User: The target is the outer spore coat protein from Peptococcaceae.

Target sequence: MGDMVQNQNRDMWGSKGPYREIITKAVCGSVSKNFVYTKFIKIQEKRIPTKVLGTSIHKFELQPAVMETIDHNQTGVLIRGSFEVNIWYSFDQGNFTDVIREPVKLAEVIPQDDFEGHVSKEFSVQVMLIKSPQCKSAALQSGNTVRIEIELGVYVEVLGETKLRVFVYQDSDEDES

Starting minibinder: MNKILESVKDIPGVTLERKQKGDKIKMKLRKNGKIIYRISFTEETENALEQEIIEFILEKVKQ

The two are predicted to dock like this:
């Protein structure tokens, strides 16, 4: 009864059949983030804008992301990309319309501490859009300036090396079906 | 078939002409032979804001 013998037995993993260790990449950290940008875009000074008629976003690109050292003691993921904002507007007492195209650079830092999970040894970072860039609002301000708000959302996964122990079964091809 | 051009097809006395000039799309809105509005945007805007452009044009026609 009290024999404390851990050695006589088989531990669950070693004595029930063959186990294999596999090394794989697995998600070891993840986070969802929503970003809102405010931009001020100037229209040509010779025009007197009257109304913003609509906006759209084009040419969205994200650069590959990696886990980086951002500061002396801080690491995180730098999200970089670009897109073009198109603003359709009327001017000169509403008699004319035109479009201005403004390139916008995206650069955001997600600190490692914001990730859920345990980020230990990183192999790669995957960034996925969960909300494509959209103009939430656009309005004229003081003459020739348009104030716009742009929103996008990302889901970021950090993949790391993970060792799993799996039980291997070997069955006949004729089974039981 | 361009849905913006089609939006005025059945309105008597109203025509809409589309021309591409460089990277801009220019449209002329006529009512009873007279140009009542000139509209300028890009092909990207035309595609992305199709309904907004239609509504803008129909509002101008009513005036």
């Amino acid at each position: 009864m009290g024999d404390m013998v851990q050695n006589q037995n088989r531990d669950m993993w070693g004595s029930k059949g063959p186990y294999r260790e596999i090394i794989t990449k697995a998600v070891c950290g993840s986070v969802s983030k929503n970003f809102v940008y405010t931009k001020f875009i100037k229209i040509q000074e010779k025009r007197i804008p009257t109304k913003v008629l609509g906006t759209s976003i084009h040419k969205f690109e994200l650069q590959p992301a990696v886990m980086e050292t951002i500061d002396h003691n801080q690491t995180g993921v730098l999200i970089r990309g670009s897109f073009e904002v198109n603003i359709w507007y009327s001017f000169d007492q509403g008699n004319f319309t035109d479009v201005i195209r403004e390139p916008v650079k995206l650069a955001e830092v997600i600190p490692q501490d914001d990730f859920e999970g345990h980020v230990s040894k990183e192999f790669s970072v995957q960034v996925m859009l969960i909300k494509s860039p959209q103009c939430k609002s656009a309005a004229l301000q003081s003459g020739n300036t348009v104030r716009i708000e742009i929103e996008l959302g990302v889901y970021v996964e950090v993949l790391g090396e993970t060792k799993l122990r799996v039980f291997v079964y070997q069955d006949s091809d004729e089974d039981e079906s | 078939m361009n849905k913006i051009l089609e939006s005025v097809k059945d309105i008597p006395g109203v025509t809409l002409e589309r021309k591409q000039k460089g990277d801009k799309i220019k449209m002329k809105l006529r009512k009873n032979g007279k140009i009542i509005y000139r509209i300028s945007f890009t092909e990207e805007t035309e595609n992305a804001l199709e309904q907004e452009i239609i509504e803008f044009i129909l509002e101008k026609v009513k005036q």

Model: All structures and binding outcomes here are computed predictions, not measurements.

User: The first step makes binder mutations T42->M and E44->Q. T42 rests against target V99 and R101, and E44 against target H58. Would the swap improve our hit?

Model: No, it's a predicted setback. M42 and Q44 keep those contacts, and Q44 adds a hydrogen bond to target E84, so the contacts don't explain the loss. The starting design remains the current lead, which each step builds on until a variant beats it.

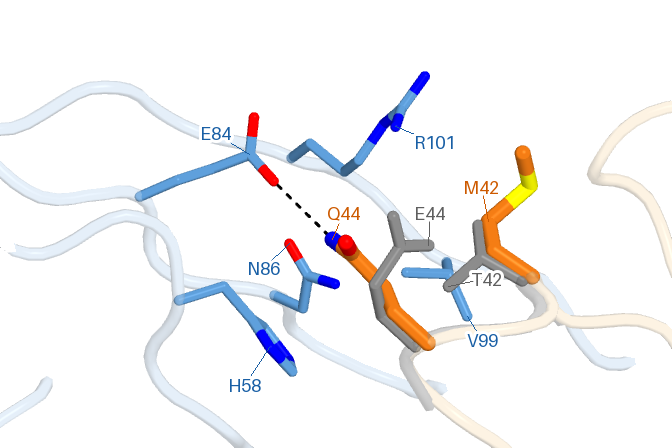
E44->Q and T42->M near target H58, E84, V99 and R101, with old side chains gray, new ones orange and target residues blue. Here and below, any dashes link polar atoms that lie close in one sampled model; only those that persist from model to model count as bonds in the text.

User: Next come A48->E and L49->T. A48 grazes target S56 and H58, while L49 sits on target G54, T55 and W88. Is the prediction a stronger binder, a weaker binder or no change?

Model: A much weaker binder, as modelled. The pose shifts, with E48 pairing with target K42 and T49 meeting target T145. Losing leucine's hydrophobic bulk probably loosens the original site.

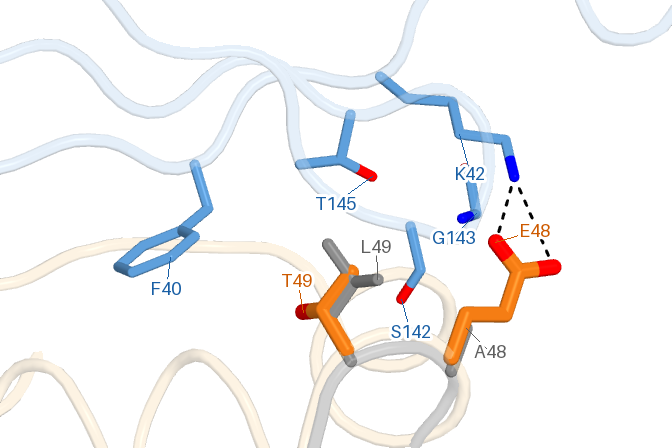
L49->T and A48->E near target K42 and T145, with the old binder laid onto the new pose.

User: Is the design predicted to bind better with K24->L, Y37->K, T45->Q and L49->E? On the target, K24 pairs with D98, Y37 contacts G94, N95 and T97, and T45 and L49 both touch W88.

Model: No, far worse by prediction, with no reliable pose. Losing a salt bridge and placing a charge against tryptophan could both hurt.

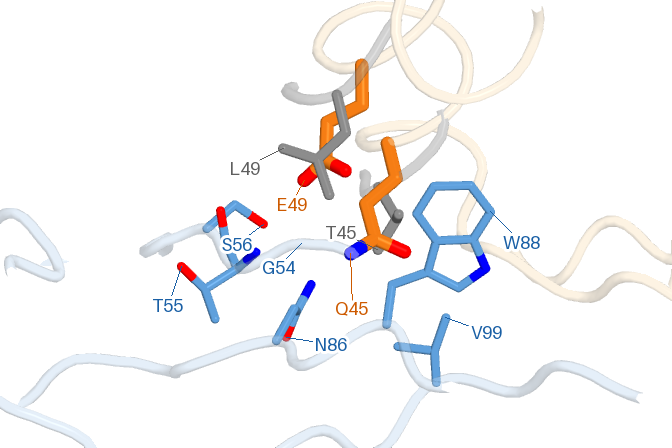
T45->Q and L49->E near target G54, T55, W88 and V99.

User: What is the net effect of R38->S, I39->F, S40->P and L58->K? R38 brushes target N95 to T97, I39 touches target W88 and T97, S40 hydrogen-bonds to that threonine's backbone, and L58 has no steady partner.

Model: A large predicted loss. F39 still meets target W88, but P40 loses the hydrogen bond, and binder D23 and K24 lose their salt bridges. Proline lacks a backbone NH and may distort the binder's edge strand.

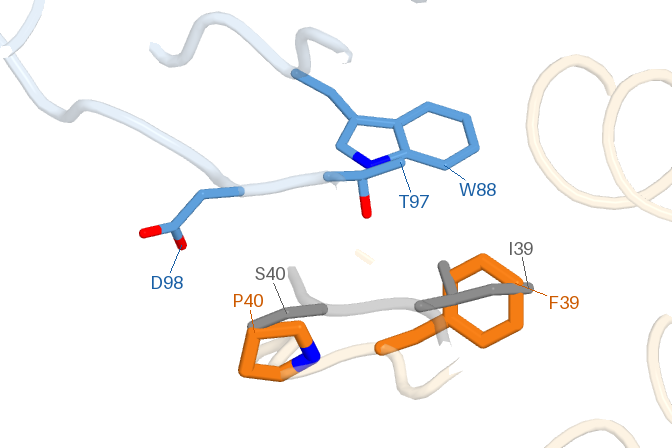
S40->P and I39->F near target W88, T97 and D98.

User: Do I39->E, A48->V, F56->L and K60->D do anything to computed binding? I39 and F56 lie on target W88 and T97, with F56 also reaching target L53. A48 skims target S56 and H58, and K60 skims target G94.

Model: Yes, they're predicted to weaken it greatly, and no pose is trustworthy. An acid beside the target's tryptophan is one suspect among the four.

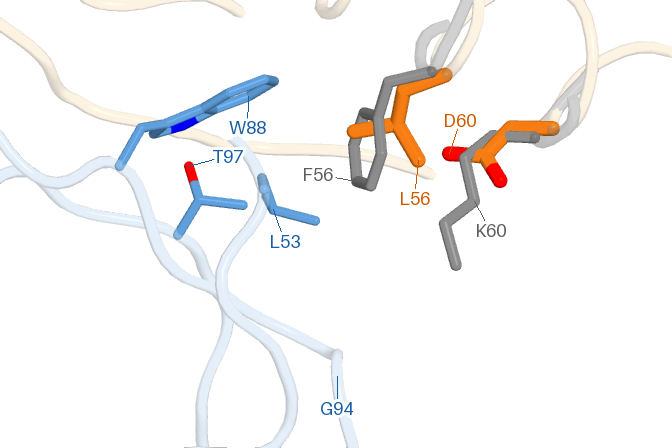
F56->L and K60->D near target L53, W88, G94 and T97, laid onto the earlier pose.

User: Is the interaction likely to be reinforced by D23->E, Y37->F, S40->A and F56->M? On the target, D23 pairs with R101, Y37 and S40 bond to the backbones of G94 and T97 respectively, and F56 covers L53, W88 and T97.

Model: No, it's predicted to be badly undermined. E23 keeps the salt bridge, and binder R38 and A40 gain backbone pairing. But F37 loses target G94, M56 loses target T97, and binder T42 and T45 leave target V99. Those losses may outweigh the gains.

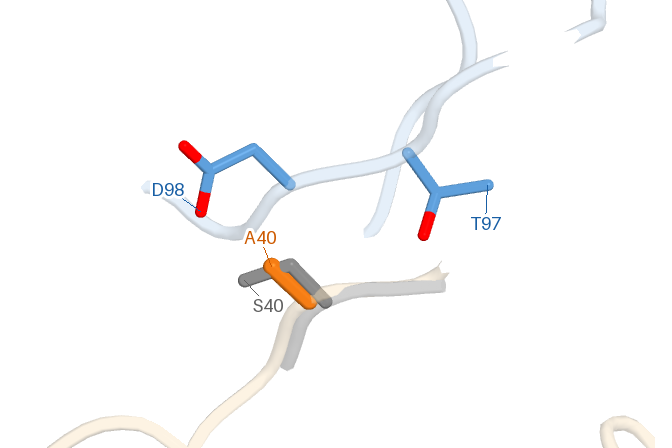
S40->A beside target T97 and D98.

User: F41 and I53 both press on target W88. Would F41->M with I53->M improve the current lead?

Model: No, it's a major predicted setback, with no dependable pose. Methionine is hydrophobic too, so shape or flexibility may be the problem.

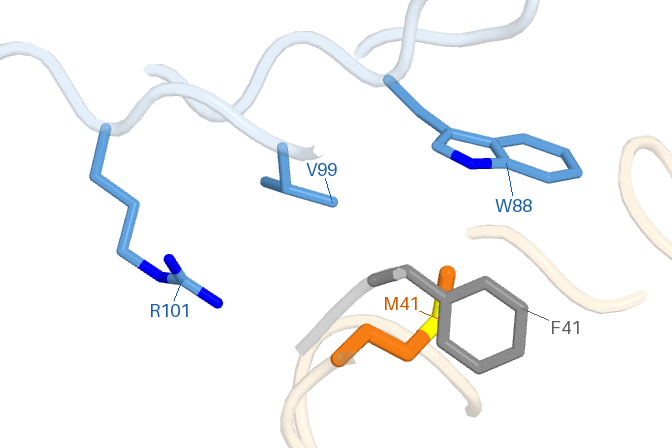
F41->M near target W88, V99 and R101.

User: This step pairs M1->S, which has no steady target contact, with F41->A, at the ring touching target W88. Is modelled binding stronger, weaker or unchanged?

Model: Stronger, by prediction, so this becomes the current lead. A41 only brushes target W88 and V99, and S1 still has no partner. Removing the ring may relieve crowding, though the mutations aren't tested separately.

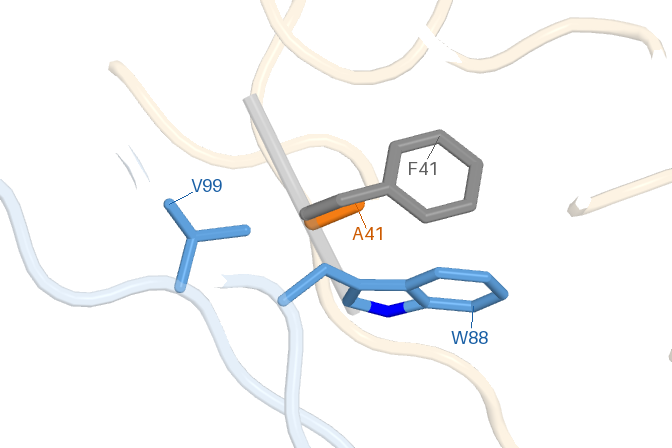
F41->A near target W88 and V99.

User: Is the design expected to bind better with K24->R and F56->H? K24 pairs with target D98 and bonds to the backbone of target V99. F56 touches target L53, W88 and T97.

Model: Yes, predicted binding is better, and both carry forward. R24 keeps its predecessor's bonds despite nearing the positive target R101, while H56 retains only target W88. Binder Y37 loses target G94, but R38 gains backbone bonds to target N95 and T97. The smaller ring may let the strands settle together.

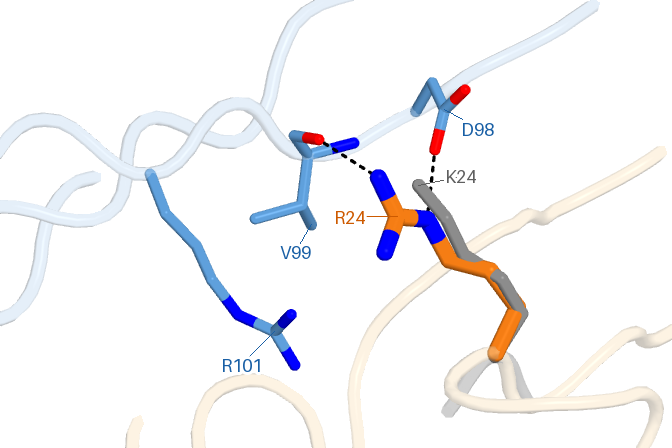
K24->R near target D98, V99 and R101.

User: What is the net effect of E44->A and I53->A? E44 touches target H58 and now pairs with target R101, while I53 leans on target W88.

Model: A large computed loss. Both alanines still touch the target, but the salt bridge goes, binder L49 leaves target G54 and T55, and binder T45 loses its bond to target N86. The helix probably sits less snugly.

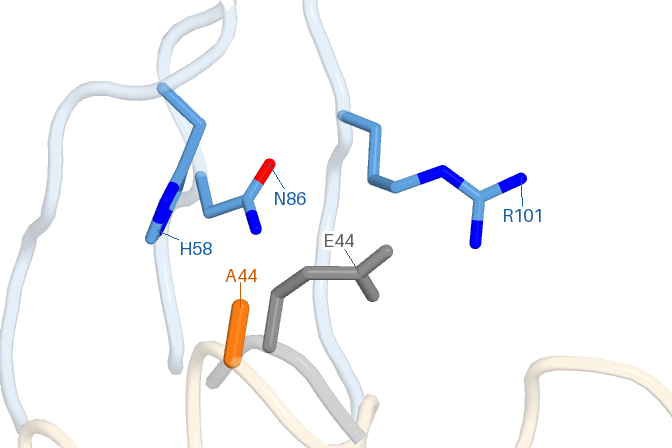
E44->A near target H58, N86 and R101.

User: I39 now only grazes target W88 and T97, and H56 rests on that tryptophan. Do I39->V and H56->L change anything?

Model: Yes, they sharply weaken predicted binding and leave the pose uncertain. Leucine at binder position 56 has now featured in two losses, suggesting a preference for a ring.

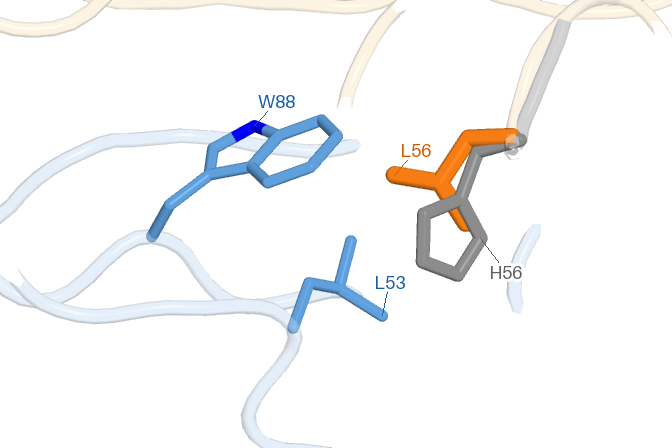
H56->L near target L53 and W88, laid onto the earlier pose.

User: Are R38->H and I39->N likely to reinforce the interaction? R38 pairs through its backbone with target N95 and T97 and lies on target F96. I39 skims target W88 and T97.

Model: No, the prediction leaves it as is, and the lead stays. H38 keeps those contacts, and N39 hydrogen-bonds to target W88 and T97. Losses elsewhere, including binder E44's salt bridge, may cancel the gain.

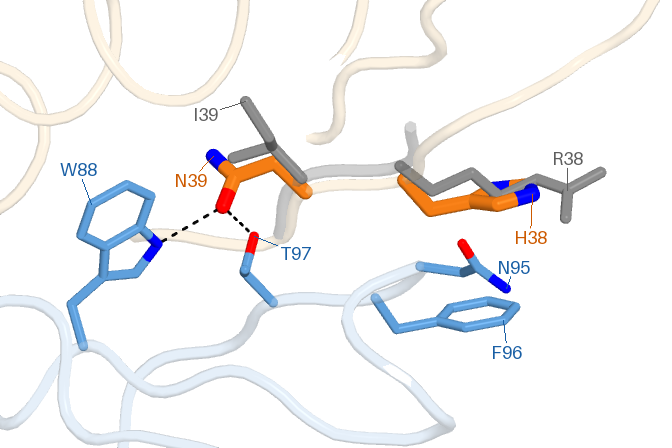
R38->H and I39->N near target W88, N95, F96 and T97.

User: D23 pairs with target R101, and K60 now bonds to the backbone of target G94. Would D23->N and K60->S improve our hit?

Model: No, the prediction is a severe setback without a credible pose. Asparagine can't form the salt bridge and serine is probably too short to reach, so either could matter.

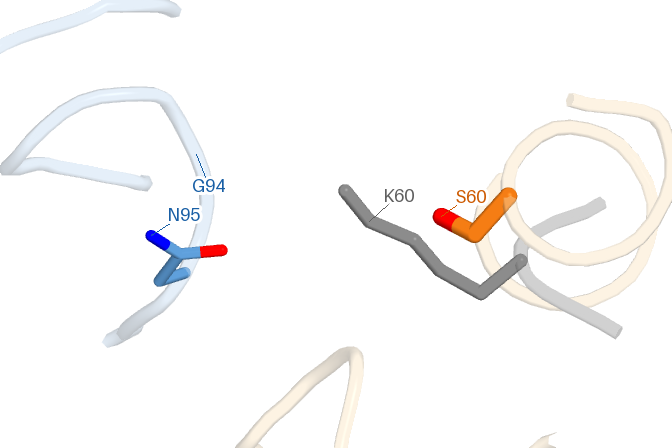
K60->S near target G94 and N95.

User: Take I53->F, at the contact with target W88, and K60->E, at the bond to target G94. Is predicted binding stronger, weaker or unchanged?

Model: Much weaker in the model, which finds no convincing pose. Phenylalanine may crowd the tryptophan, and glutamate can't donate a hydrogen bond to a backbone carbonyl.

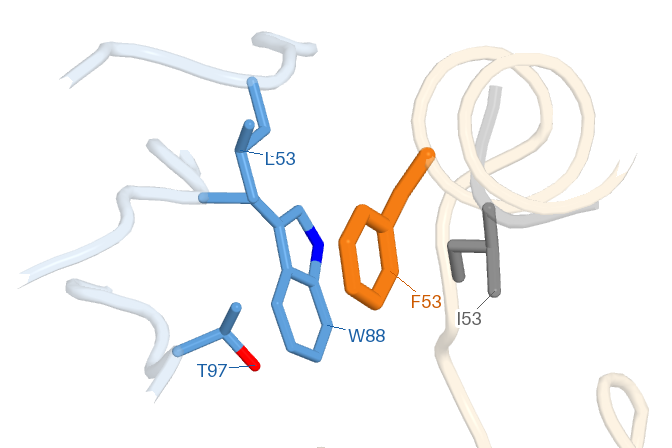
I53->F near target L53, W88 and T97.

User: Is the design predicted to bind better with R38->K and E59->K? R38 lies along target N95, F96 and T97, and E59 has no lasting contact.

Model: No, predicted binding is about the same, so neither is kept. K38 reproduces the contacts, probably because the hydrogen bonds use its backbone, and K59 remains unpartnered.

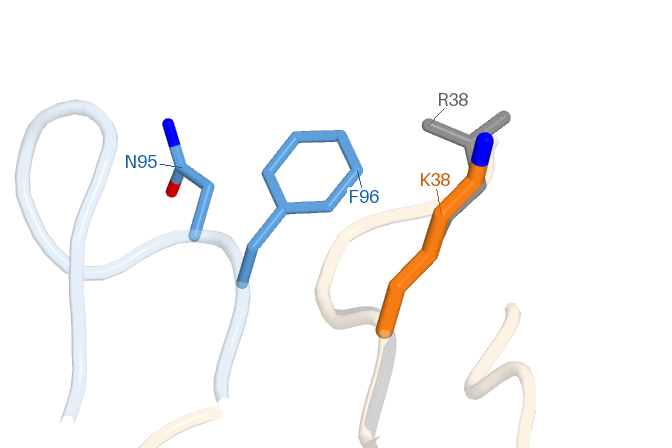
R38->K near target N95 and F96.

User: What is the net effect of Y37->N, R38->W, T45->V and E52->K? On the target, Y37 touches N95 and T97, R38 runs along N95 to T97, T45 bonds to N86 and touches W88 and V99, and E52 brushes W88.

Model: A predicted net gain, giving a new current lead. N37 bonds to the backbone of target G94 and N95, and W38 keeps the strand pairing and the contact with target F96. V45 nestles against target N86, W88 and V99, while K52 makes only light contact. Valine plausibly suits that largely hydrophobic patch, but no mutation can take sole credit.

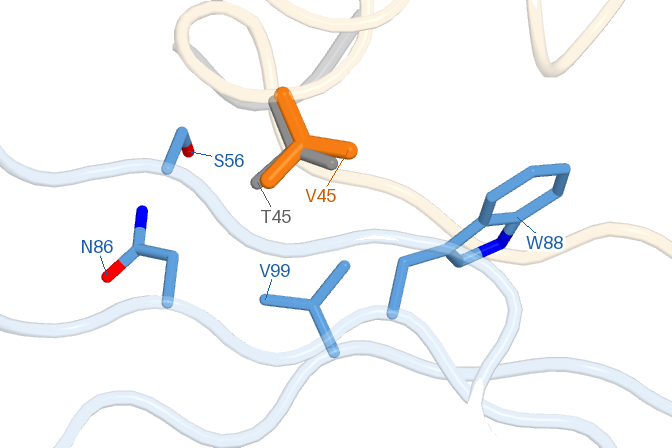
T45->V near target S56, N86, W88 and V99.

User: Do N37->M, S40->P, V45->N and N47->S affect modelled binding? N37 and V45 hold the contacts just described, S40 bonds to target T97 and D98, and N47 has no steady partner.

Model: Yes, predicted binding falls steeply and the pose is unresolved. Proline probably disrupts strand pairing, while the mutations at binder positions 37 and 45 give up side-chain hydrogen bonding and hydrophobicity respectively.

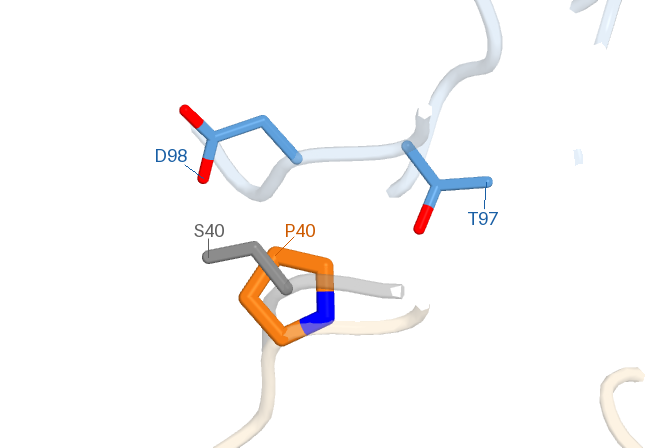
S40->P beside target T97 and D98.

User: Is the interaction likely to be reinforced by R24->A, I39->R, A41->M and K60->R? On the target, R24 bonds to D98 and V99, I39 grazes W88 and T97, A41 grazes V99, and K60 bonds to G94.

Model: No, it's expected to be severely undermined. R39 and M41 reach target W88 and R60 bonds to target N95, but A24 loses its partners. Binder D23's salt bridge and S40's backbone pairing with target T97 also go. The added bulk may push the strands apart.

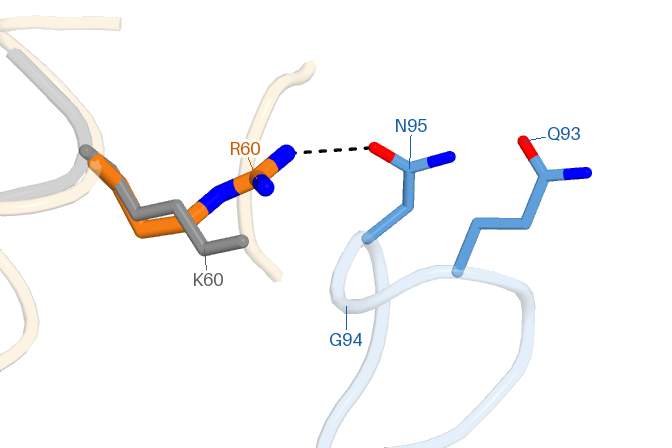
K60->R near target Q93, G94 and N95.

User: Which design is best overall?

Model: The one carrying M1->S, K24->R, Y37->N, R38->W, F41->A, T45->V, E52->K and F56->H. It is predicted to bind far better than the start, with a confidently modelled interface.

Final sequence: SNKILESVKDIPGVTLERKQKGDRIKMKLRKNGKIINWISATEEVENALEQKIIEHILEKVKQ

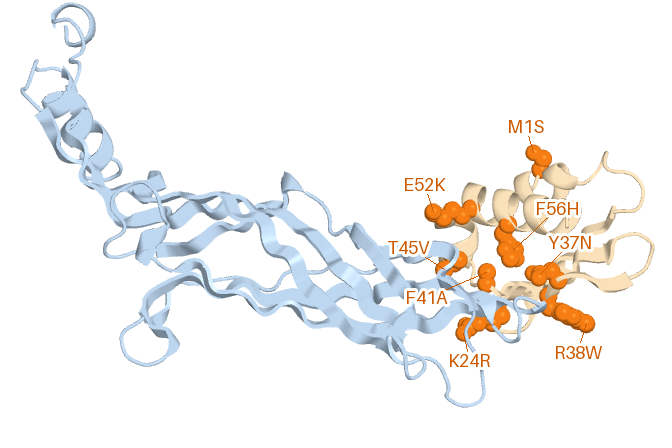
The whole final complex, with the target pale blue, the binder pale orange and side chains that differ from the start as orange spheres.

User: What does this target want from a binder?

Model: The predictions favor an edge strand paired with target N95 to T97, beside a helix covering target W88. On the binder's strand, they favor polar N37 and S40 and a small residue at 41. Position 38 bonds through its backbone and accommodates arginine, lysine, histidine or tryptophan. On the helix, they favor aliphatic V45, L49 and I53, with a compact ring at 56.

Around that core, binder D23 and E44 supply acids for target R101, T42 rests on target V99, R24 supplies a positive charge for target D98, and K60 reaches target G94.

The predictions disfavor binder variants with proline at 40, charge at 39, polar residues at 49, methionine at 41, or replacements for I53 or K60. Every step combines mutations, so these preferences for individual positions remain inferences.